Substitutions in a minibinder against a bacterial acyl-CoA thioesterase

The target was a bacterial acyl-CoA thioesterase, an enzyme that hydrolyses acyl-CoA thioesters. Its site comprised the edge of a beta sheet, part of a helix and nearby loops.

Target sequence: MKIFSYTTCIREHHLDGFGHVNNATYLELFEEARWEVITQGGYSWNDVQKERKGPVILELSVQFKKELLVREKIRIETQCVSYERVVAELEQKIFNEANELCTVARFKFALFDMEKRKLLKPTERWLKALGL

Starting binder, 85 residues: HRIRVRIRREDGRPVLELTAPFTIEEIQRNGFAAVDRVARELMREQGVDAASRISIFARATEDEDGIWTILATARELTPEDLRAN

This is the structural model for those sequences.
Amino acid sequence: MKIFSYTTCIREHHLDGFGHVNNATYLELFEEARWEVITQGGYSWNDVQKERKGPVILELSVQFKKELLVREKIRIETQCVSYERVVAELEQKIFNEANELCTVARFKFALFDMEKRKLLKPTERWLKALGL
Amino acid sequence: HRIRVRIRREDGRPVLELTAPFTIEEIQRNGFAAVDRVARELMREQGVDAASRISIFARATEDEDGIWTILATARELTPEDLRAN
């Protein structure tokens, strides 16, 4: 299964009052990387809004192994590791400039119909956007 | 946020159990982030380095009335966990 790479930089606004990367920032960084994947695969935020069908997260597991430092360039790797009938599993890893594994996250997610308020089976387009 | 927390101990180490009701829209917007923030803040209060060396597991489930709840657990990583990729 395809591994996608997203590079960004830790900035001062990512820090809490103690100088650590804010808890919420990690999830935001993971989300940015996921949007890059599906957008580049042809399923953009505008498509989600127009069709009222988009990703929803149902479960996450995050291991914080090593702190991210301000002004550090990071790489986020994203891979859809399985897709059952309705629910996909996605793994995201953050590496620092020294190429050390700092954070590992696993998500269960699905395509959600925002009008009918139900989980959907994946479409061909959705699978293609996830590199499947 | 309406996050309820229980703190218990396993081998002298804190384990946090969090429960929070949300709508599905709230979960997707910031529900997991809110639970994660509370978990990390409480771990810090328990003397655990919340910047690293912890894991958080969270799951969103829907009940028969369409009410979504996040259930979460936070704990310290073992030395084995820190070495694994």
């Amino acid at each position: 299964m395809k591994i996608f790479s997203y590079t960004t930089c830790i900035r001062e606004h990512h820090l809490d009052g103690f100088g650590h990367v804010n808890n919420a920032t990690y999830l935001e960084l993971f989300e940015e990387a996921r949007w890059e994947v599906i957008t580049q695969g042809g399923y953009s935020w505008n498509d989600v809004q127009k069709e009222r069908k988009g990703p929803v997260i149902l479960e996450l597991s995050v291991q914080f192994k090593k702190e991210l430092l301000v002004r550090e360039k990071i790489r986020i790797e994203t891979q859809c590791v399985s897709y059952e009938r309705v629910v996909a599993e996605l793994e995201q890893k953050i590496f620092n400039e020294a190429n050390e594994l700092c954070t590992v996250a696993r998500f269960k997610f699905a395509l959600f119909d925002m009008e009918k308020r139900k989980l959907l089976k994946p479409t061909e387009r959705w699978l293609k956007a996830l590199g499947l | 946020h309406r996050i309820r927390v229980r703190i218990r101990r396993e081998d002298g180490r804190p384990v946090l159990e969090l429960t929070a009701p949300f709508t599905i829209e709230e979960i997707q917007r910031n529900g997991f982030a809110a639970v994660d923030r509370v978990a990390r803040e409480l771990m810090r209060e328990q003397g655990v380095d919340a910047a690293s060396r912890i894991s958080i597991f969270a799951r969103a489930t829907e009940d028969e009335d369409g009410i979504w709840t996040i259930l979460a657990t936070a704990r310290e990583l073992t030395p084995e966990d820190l070495r694994a990729n």

All structures and binding effects here were computed, not measured. Each variant was made from and compared with the reference, the best design up to that point. Substitutions always refer to the binder.

1. R53G removed the side chain of Arg53 in binder strand 3, whose backbone hydrogen-bonded to that of target Phe64. Carrying R53G, the modelled complex appeared far more stable than the starting one, and this variant became the reference. Gly53 kept the bond, and binder Arg59 gained a salt bridge with target Glu59. Glycine may have let the strand settle more comfortably against the target.

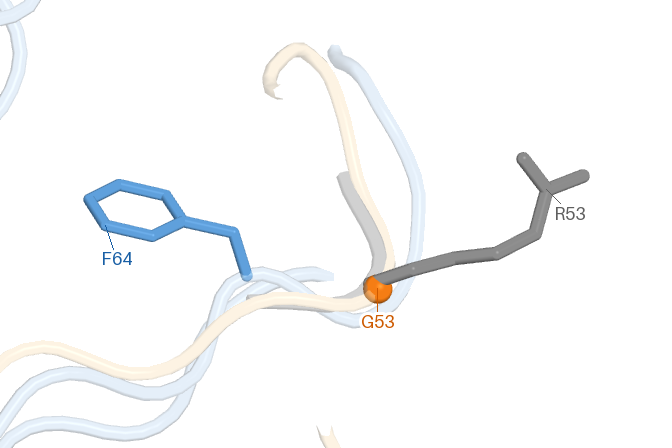
R53G beside target Phe64, with the old side chain gray, the new residue orange and the target blue. Here and below, any dashes link polar atoms that lie close in one sampled model; the text counts only contacts that most of the models share.

2. D36V replaced Asp36 in binder helix 2, which lay against target Asn23. Introducing it raised the predicted affinity, and it was carried forward. Val36 reached target Leu27 and Phe64, a nonpolar patch that probably suited an uncharged side chain better than a carboxylate, which is costly to take out of water.

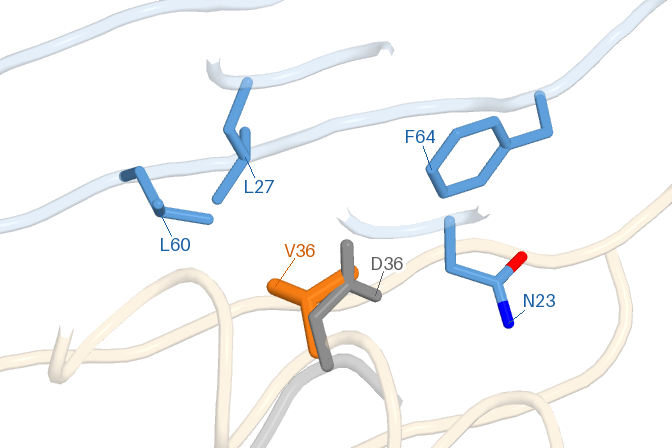
D36V among target Asn23, Leu27, Leu60 and Phe64.

3. I24V+L77S shortened Ile24 in helix 1, which touched target Val56 and Phe112, and loop residue Leu77, which rested on target Gln63 and Lys65. Computed affinity showed a large decline from the reference. Val24 retained only Phe112, and Ser77 merely grazed Gln63. Lost packing at either position or both could have been responsible.

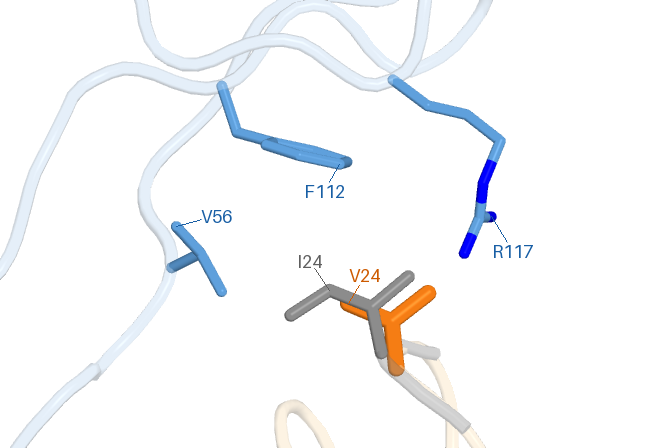
I24V near target Val56, Phe112 and Arg117.

4. R40A+D81E changed Arg40 in helix 2, which hydrogen-bonded to target Asn23 and touched Phe64, and Asp81 in helix 3, which had a backbone hydrogen bond with target Lys65. The modelled complex appeared much more stable, and both substitutions entered the reference. Ala40 still touched Asn23, Glu81 kept its bond, and binder Val36 and Arg37 gained contact with target Ala24. Removing the long arginine may have let helix 2 seat better, although neither substitution was tested alone.

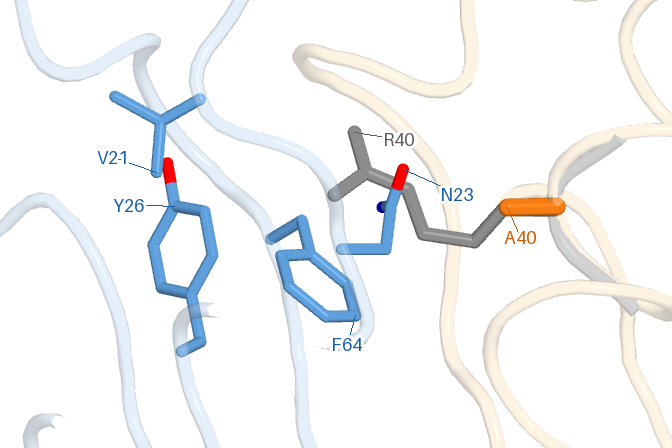
R40A with target Val21, Asn23, Tyr26 and Phe64.

5. A50P replaced loop residue Ala50, linked to target Asn23 by a backbone hydrogen bond. Introducing proline left the predicted affinity about the same, and the reference stood. Pro50 preserved the link, while binder Arg44 lost its hydrogen bond to Asn23. The loop apparently tolerated a more rigid residue without profiting from it.

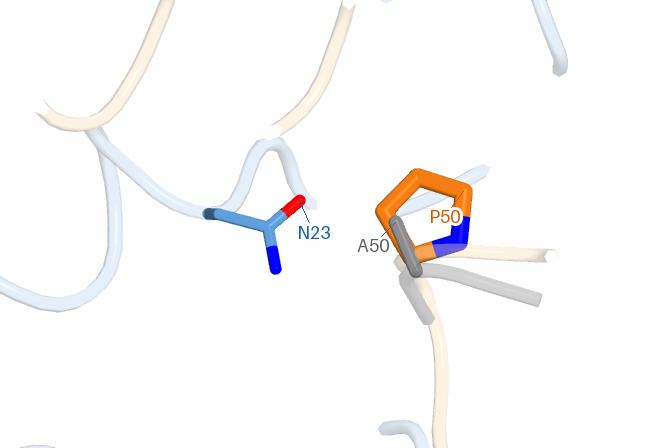
A50P next to target Asn23.

6. F32R put a charge in place of Phe32 in helix 2, whose ring lay across target Ile57, Leu58, Glu59 and Leu60. Expected affinity fell far below that of the reference. Arg32 hydrogen-bonded to the Ile57 backbone but covered only Ile57 and Leu60, and binder Trp68 lost touch with target Leu58. One polar bond probably could not repay the loss of an aromatic ring on this largely hydrophobic surface.

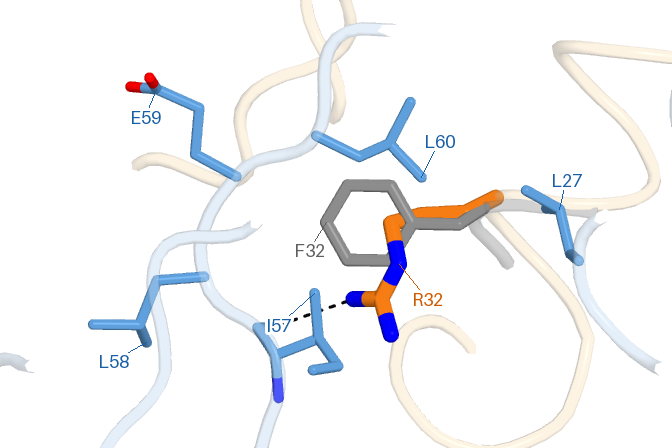
F32R against target Leu27 and Ile57 through Leu60.

7. R37E+A58V altered Arg37 in helix 2, which touched target Ala24, and Ala58 in strand 3, which met target Leu60 through both backbone pairing and packing. With this pair, the modelled complex appeared about as stable as the reference, and neither was kept. Glu37 only brushed target Asn22 and Ala24, while Val58 held both Leu60 contacts, suggesting room for a small branched side chain.

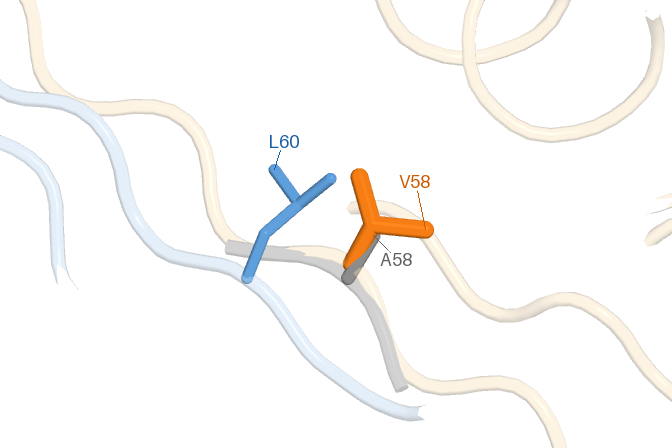
A58V beside target Leu60.

8. V36T placed a hydroxyl at binder position 36, where valine contacted target Asn23, Ala24 and Leu27. The substitution roughly maintained the predicted affinity, and valine stayed. Thr36 kept the first two contacts and lost Leu27. The earlier gain here may therefore have owed more to shedding the charge, or to a branched shape, than to touching Leu27.

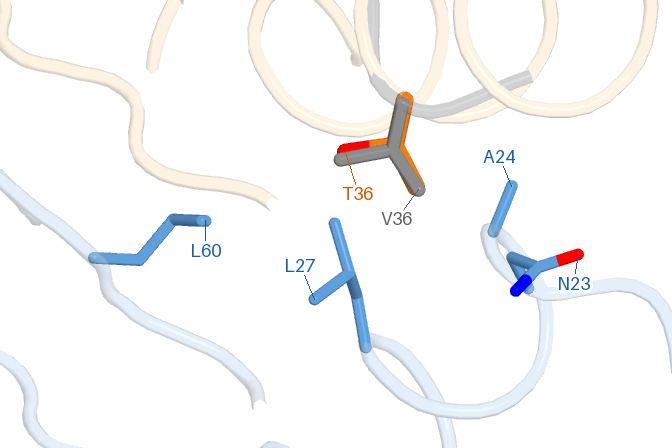
V36T among target Asn23, Ala24, Leu27 and Leu60.

9. S52F enlarged loop residue Ser52, which sat against target Lys66. Computed affinity declined from the reference. Phe52 lay on target Phe64 and paired with its backbone, displacing the bonds from binder Gly53 and Ile54. Binder Ile54 now paired with target Val62, and binder Ile56 with target Leu60. The strand had apparently slipped into a less favorable register.

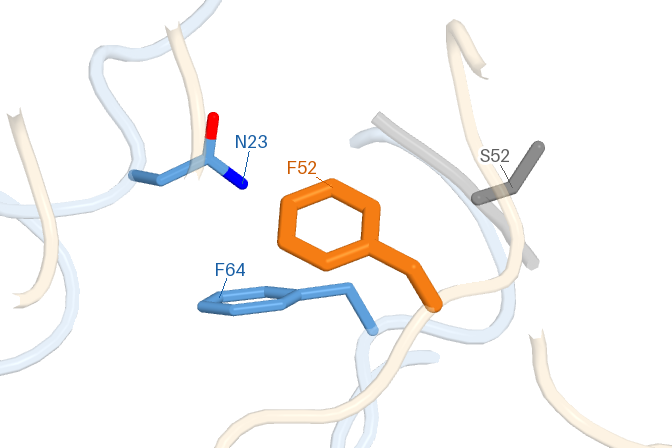
S52F near target Asn23 and Phe64, with the old binder laid onto the new pose.

10. R59Y+L77V replaced Arg59 in strand 3, salt-bridged to target Glu59, and trimmed Leu77, which contacted target Gln63 and Lys65. The modelled complex appeared less stable than the reference. Tyr59 touched Glu59 without the charge pairing, and Val77 made only a glancing contact with target Phe64. Either loss might have accounted for the decline.

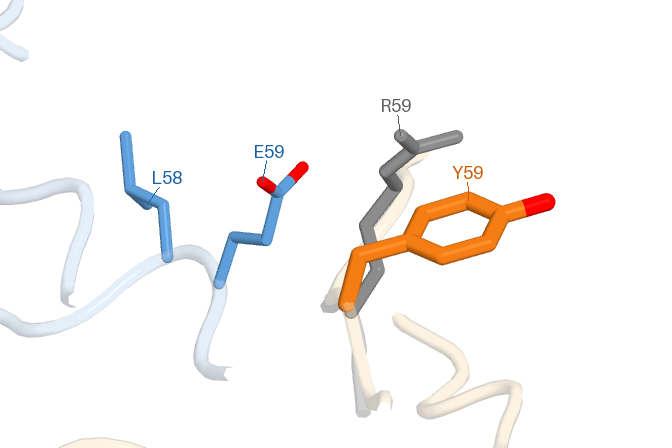
R59Y beside target Leu58 and Glu59.

11. A40T+I56K changed Ala40, which touched target Asn23, and Ile56 in strand 3, which paired with the target Val62 backbone and leaned on Phe64. Introducing both sharply lowered the predicted affinity. The variant could not be placed reliably on the target, so its contacts were unknown. Burying a lysine beside Phe64 was a plausible cause, as was crowding by Thr40.

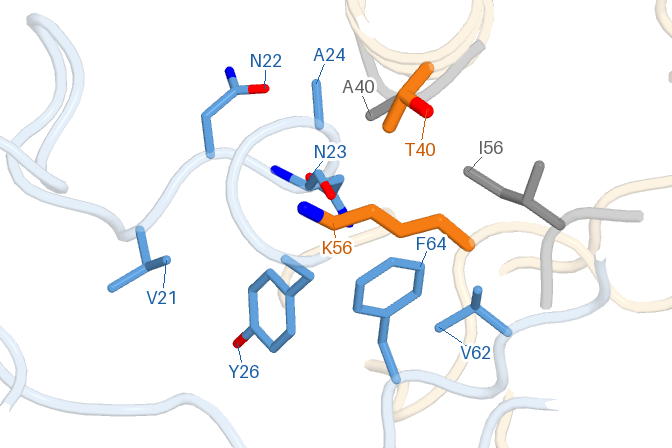
A40T+I56K laid onto the earlier design's pose, near target Asn23, Val62 and Phe64.

12. A84L enlarged Ala84 in the binder's terminal loop, which had a backbone hydrogen bond with target Lys65. Expected affinity showed no clear departure from the reference, which was retained. Leu84 exchanged that bond for packing against target Lys66 and Glu100, and binder Glu81 bonded to target Gln63. The gains and the loss may have cancelled.

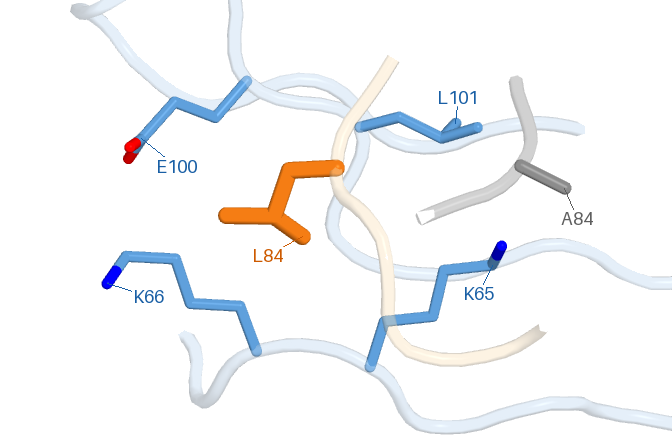
A84L near target Lys65, Lys66, Glu100 and Leu101, with the old binder laid onto the new pose.

13. A58L+L77S enlarged Ala58, opposite target Leu60, and shrank Leu77, over target Gln63 and Lys65. Carrying both, the complex was predicted to be less stable than the reference. Leu58 kept its pairing and packing, but Ser77 had no consistent partner, and binder Arg59 lost its salt bridge. Every variant lacking Leu77 had fared worse, which suggested that its packing mattered, though each carried a second substitution.

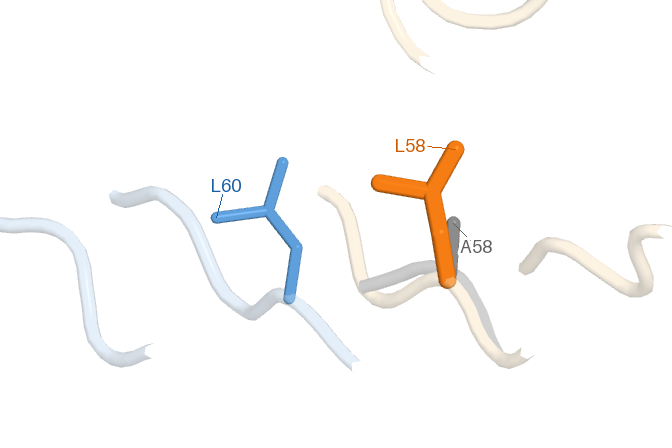
A58L beside target Leu60.

14. E25R reversed the charge of Glu25 in helix 1, which formed a salt bridge with target Arg117. The binder kept about the same predicted affinity, and the substitution was not adopted. Arg25 sat close to the like-charged Arg117, and binder Ile24 parted from target Phe112. The bridge apparently contributed little, perhaps because water screened these charges.

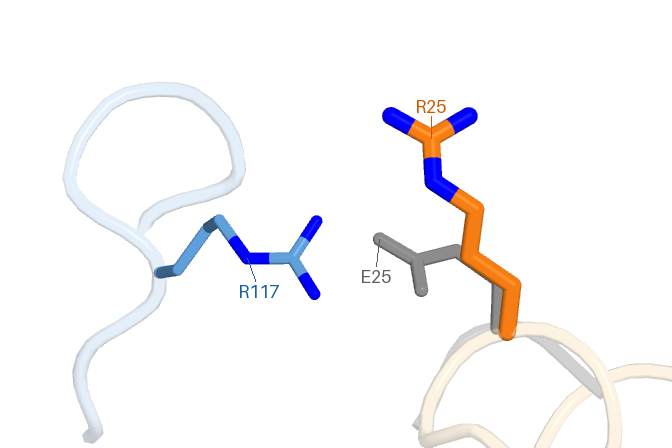
E25R next to target Arg117.

15. I24D+I27Y replaced two isoleucines in helix 1: Ile24, which rested on target Phe112, and Ile27, which just reached target Ile57. Computed affinity stayed close to that of the reference, which remained in place. Asp24 and binder Glu62 formed salt bridges with target Arg117, and Tyr27 hydrogen-bonded to the Ile57 backbone. These polar contacts may have offset the lost packing and the loss of the binder's Arg59 salt bridge.

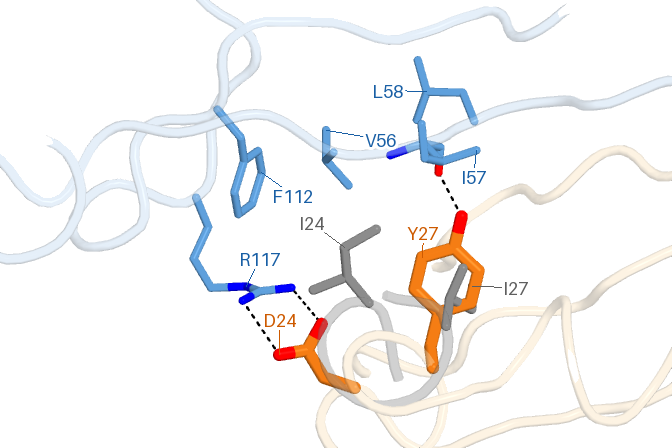
I24D+I27Y with target Val56, Ile57, Leu58, Phe112 and Arg117.

16. A51Y added a ring at loop residue Ala51, which touched target Glu67. The modelled complex appeared about as stable as the reference, and alanine was kept. Tyr51 hydrogen-bonded to target Asp16 and lay against His20 and Glu67. The contacts did not explain the lack of benefit.

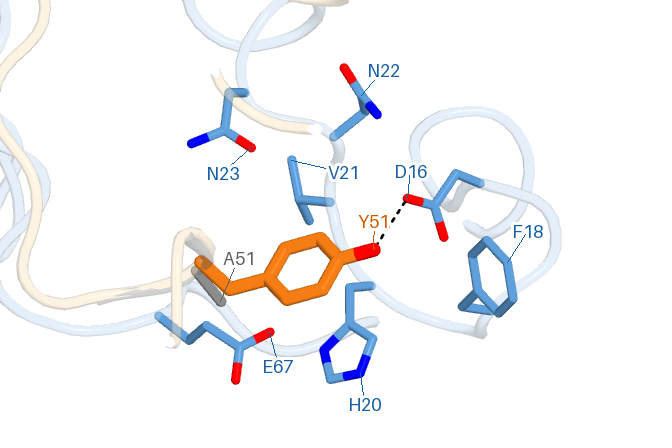
A51Y near target Asp16, His20 and Glu67.

17. A84R placed a long, charged side chain at Ala84, linked to target Lys65 by a backbone hydrogen bond. Introducing it left the predicted affinity essentially unchanged, and the reference stood. Arg84 made the same bond, so its side chain probably added little.

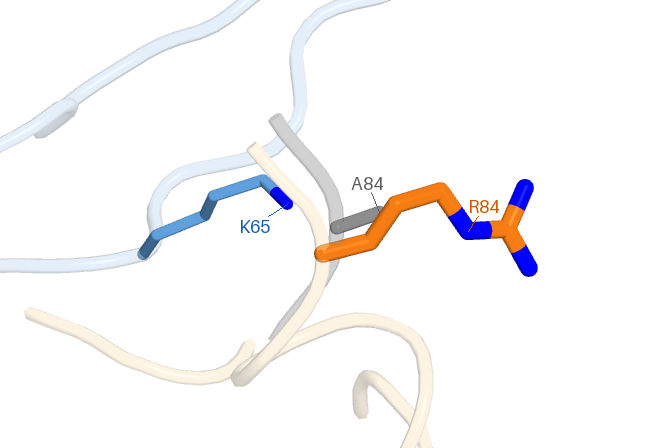
A84R beside target Lys65.

The best design overall was variant 4, carrying D36V+R40A+R53G+D81E. It was predicted to bind far better than the start, with a confidently modelled interface.

Final sequence: HRIRVRIRREDGRPVLELTAPFTIEEIQRNGFAAVVRVAAELMREQGVDAASGISIFARATEDEDGIWTILATARELTPEELRAN

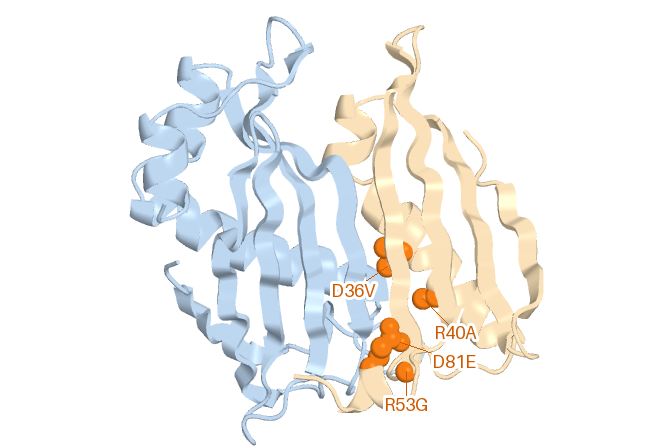
The final complex, with the target pale blue, the binder pale orange and the side chains that differ from the start as orange spheres.

The predictions favored a binder that extended the target's sheet, with binder Gly53, Ile54, Ile56, Ala58 and Ala60 pairing along the target backbone from Phe64 to Leu58. Glycine was strongly preferred to arginine at binder position 53. In helix 2, they favored an aromatic ring at 32, over target Ile57 to Leu60, and uncharged valine or threonine at 36. A small alanine at 40 was favored together with glutamate at 81. Nonpolar packing by binder Ile56 and Leu77 also seemed worth keeping, on the evidence of paired substitutions only.

The predictions disfavored arginine at binder position 32, aspartate at 36, a bulky phenylalanine at 52, and threonine at 40 combined with lysine at 56. Binder positions 25, 50, 51 and 84 tolerated the substitutions tried, and new contacts there brought no clear predicted gain.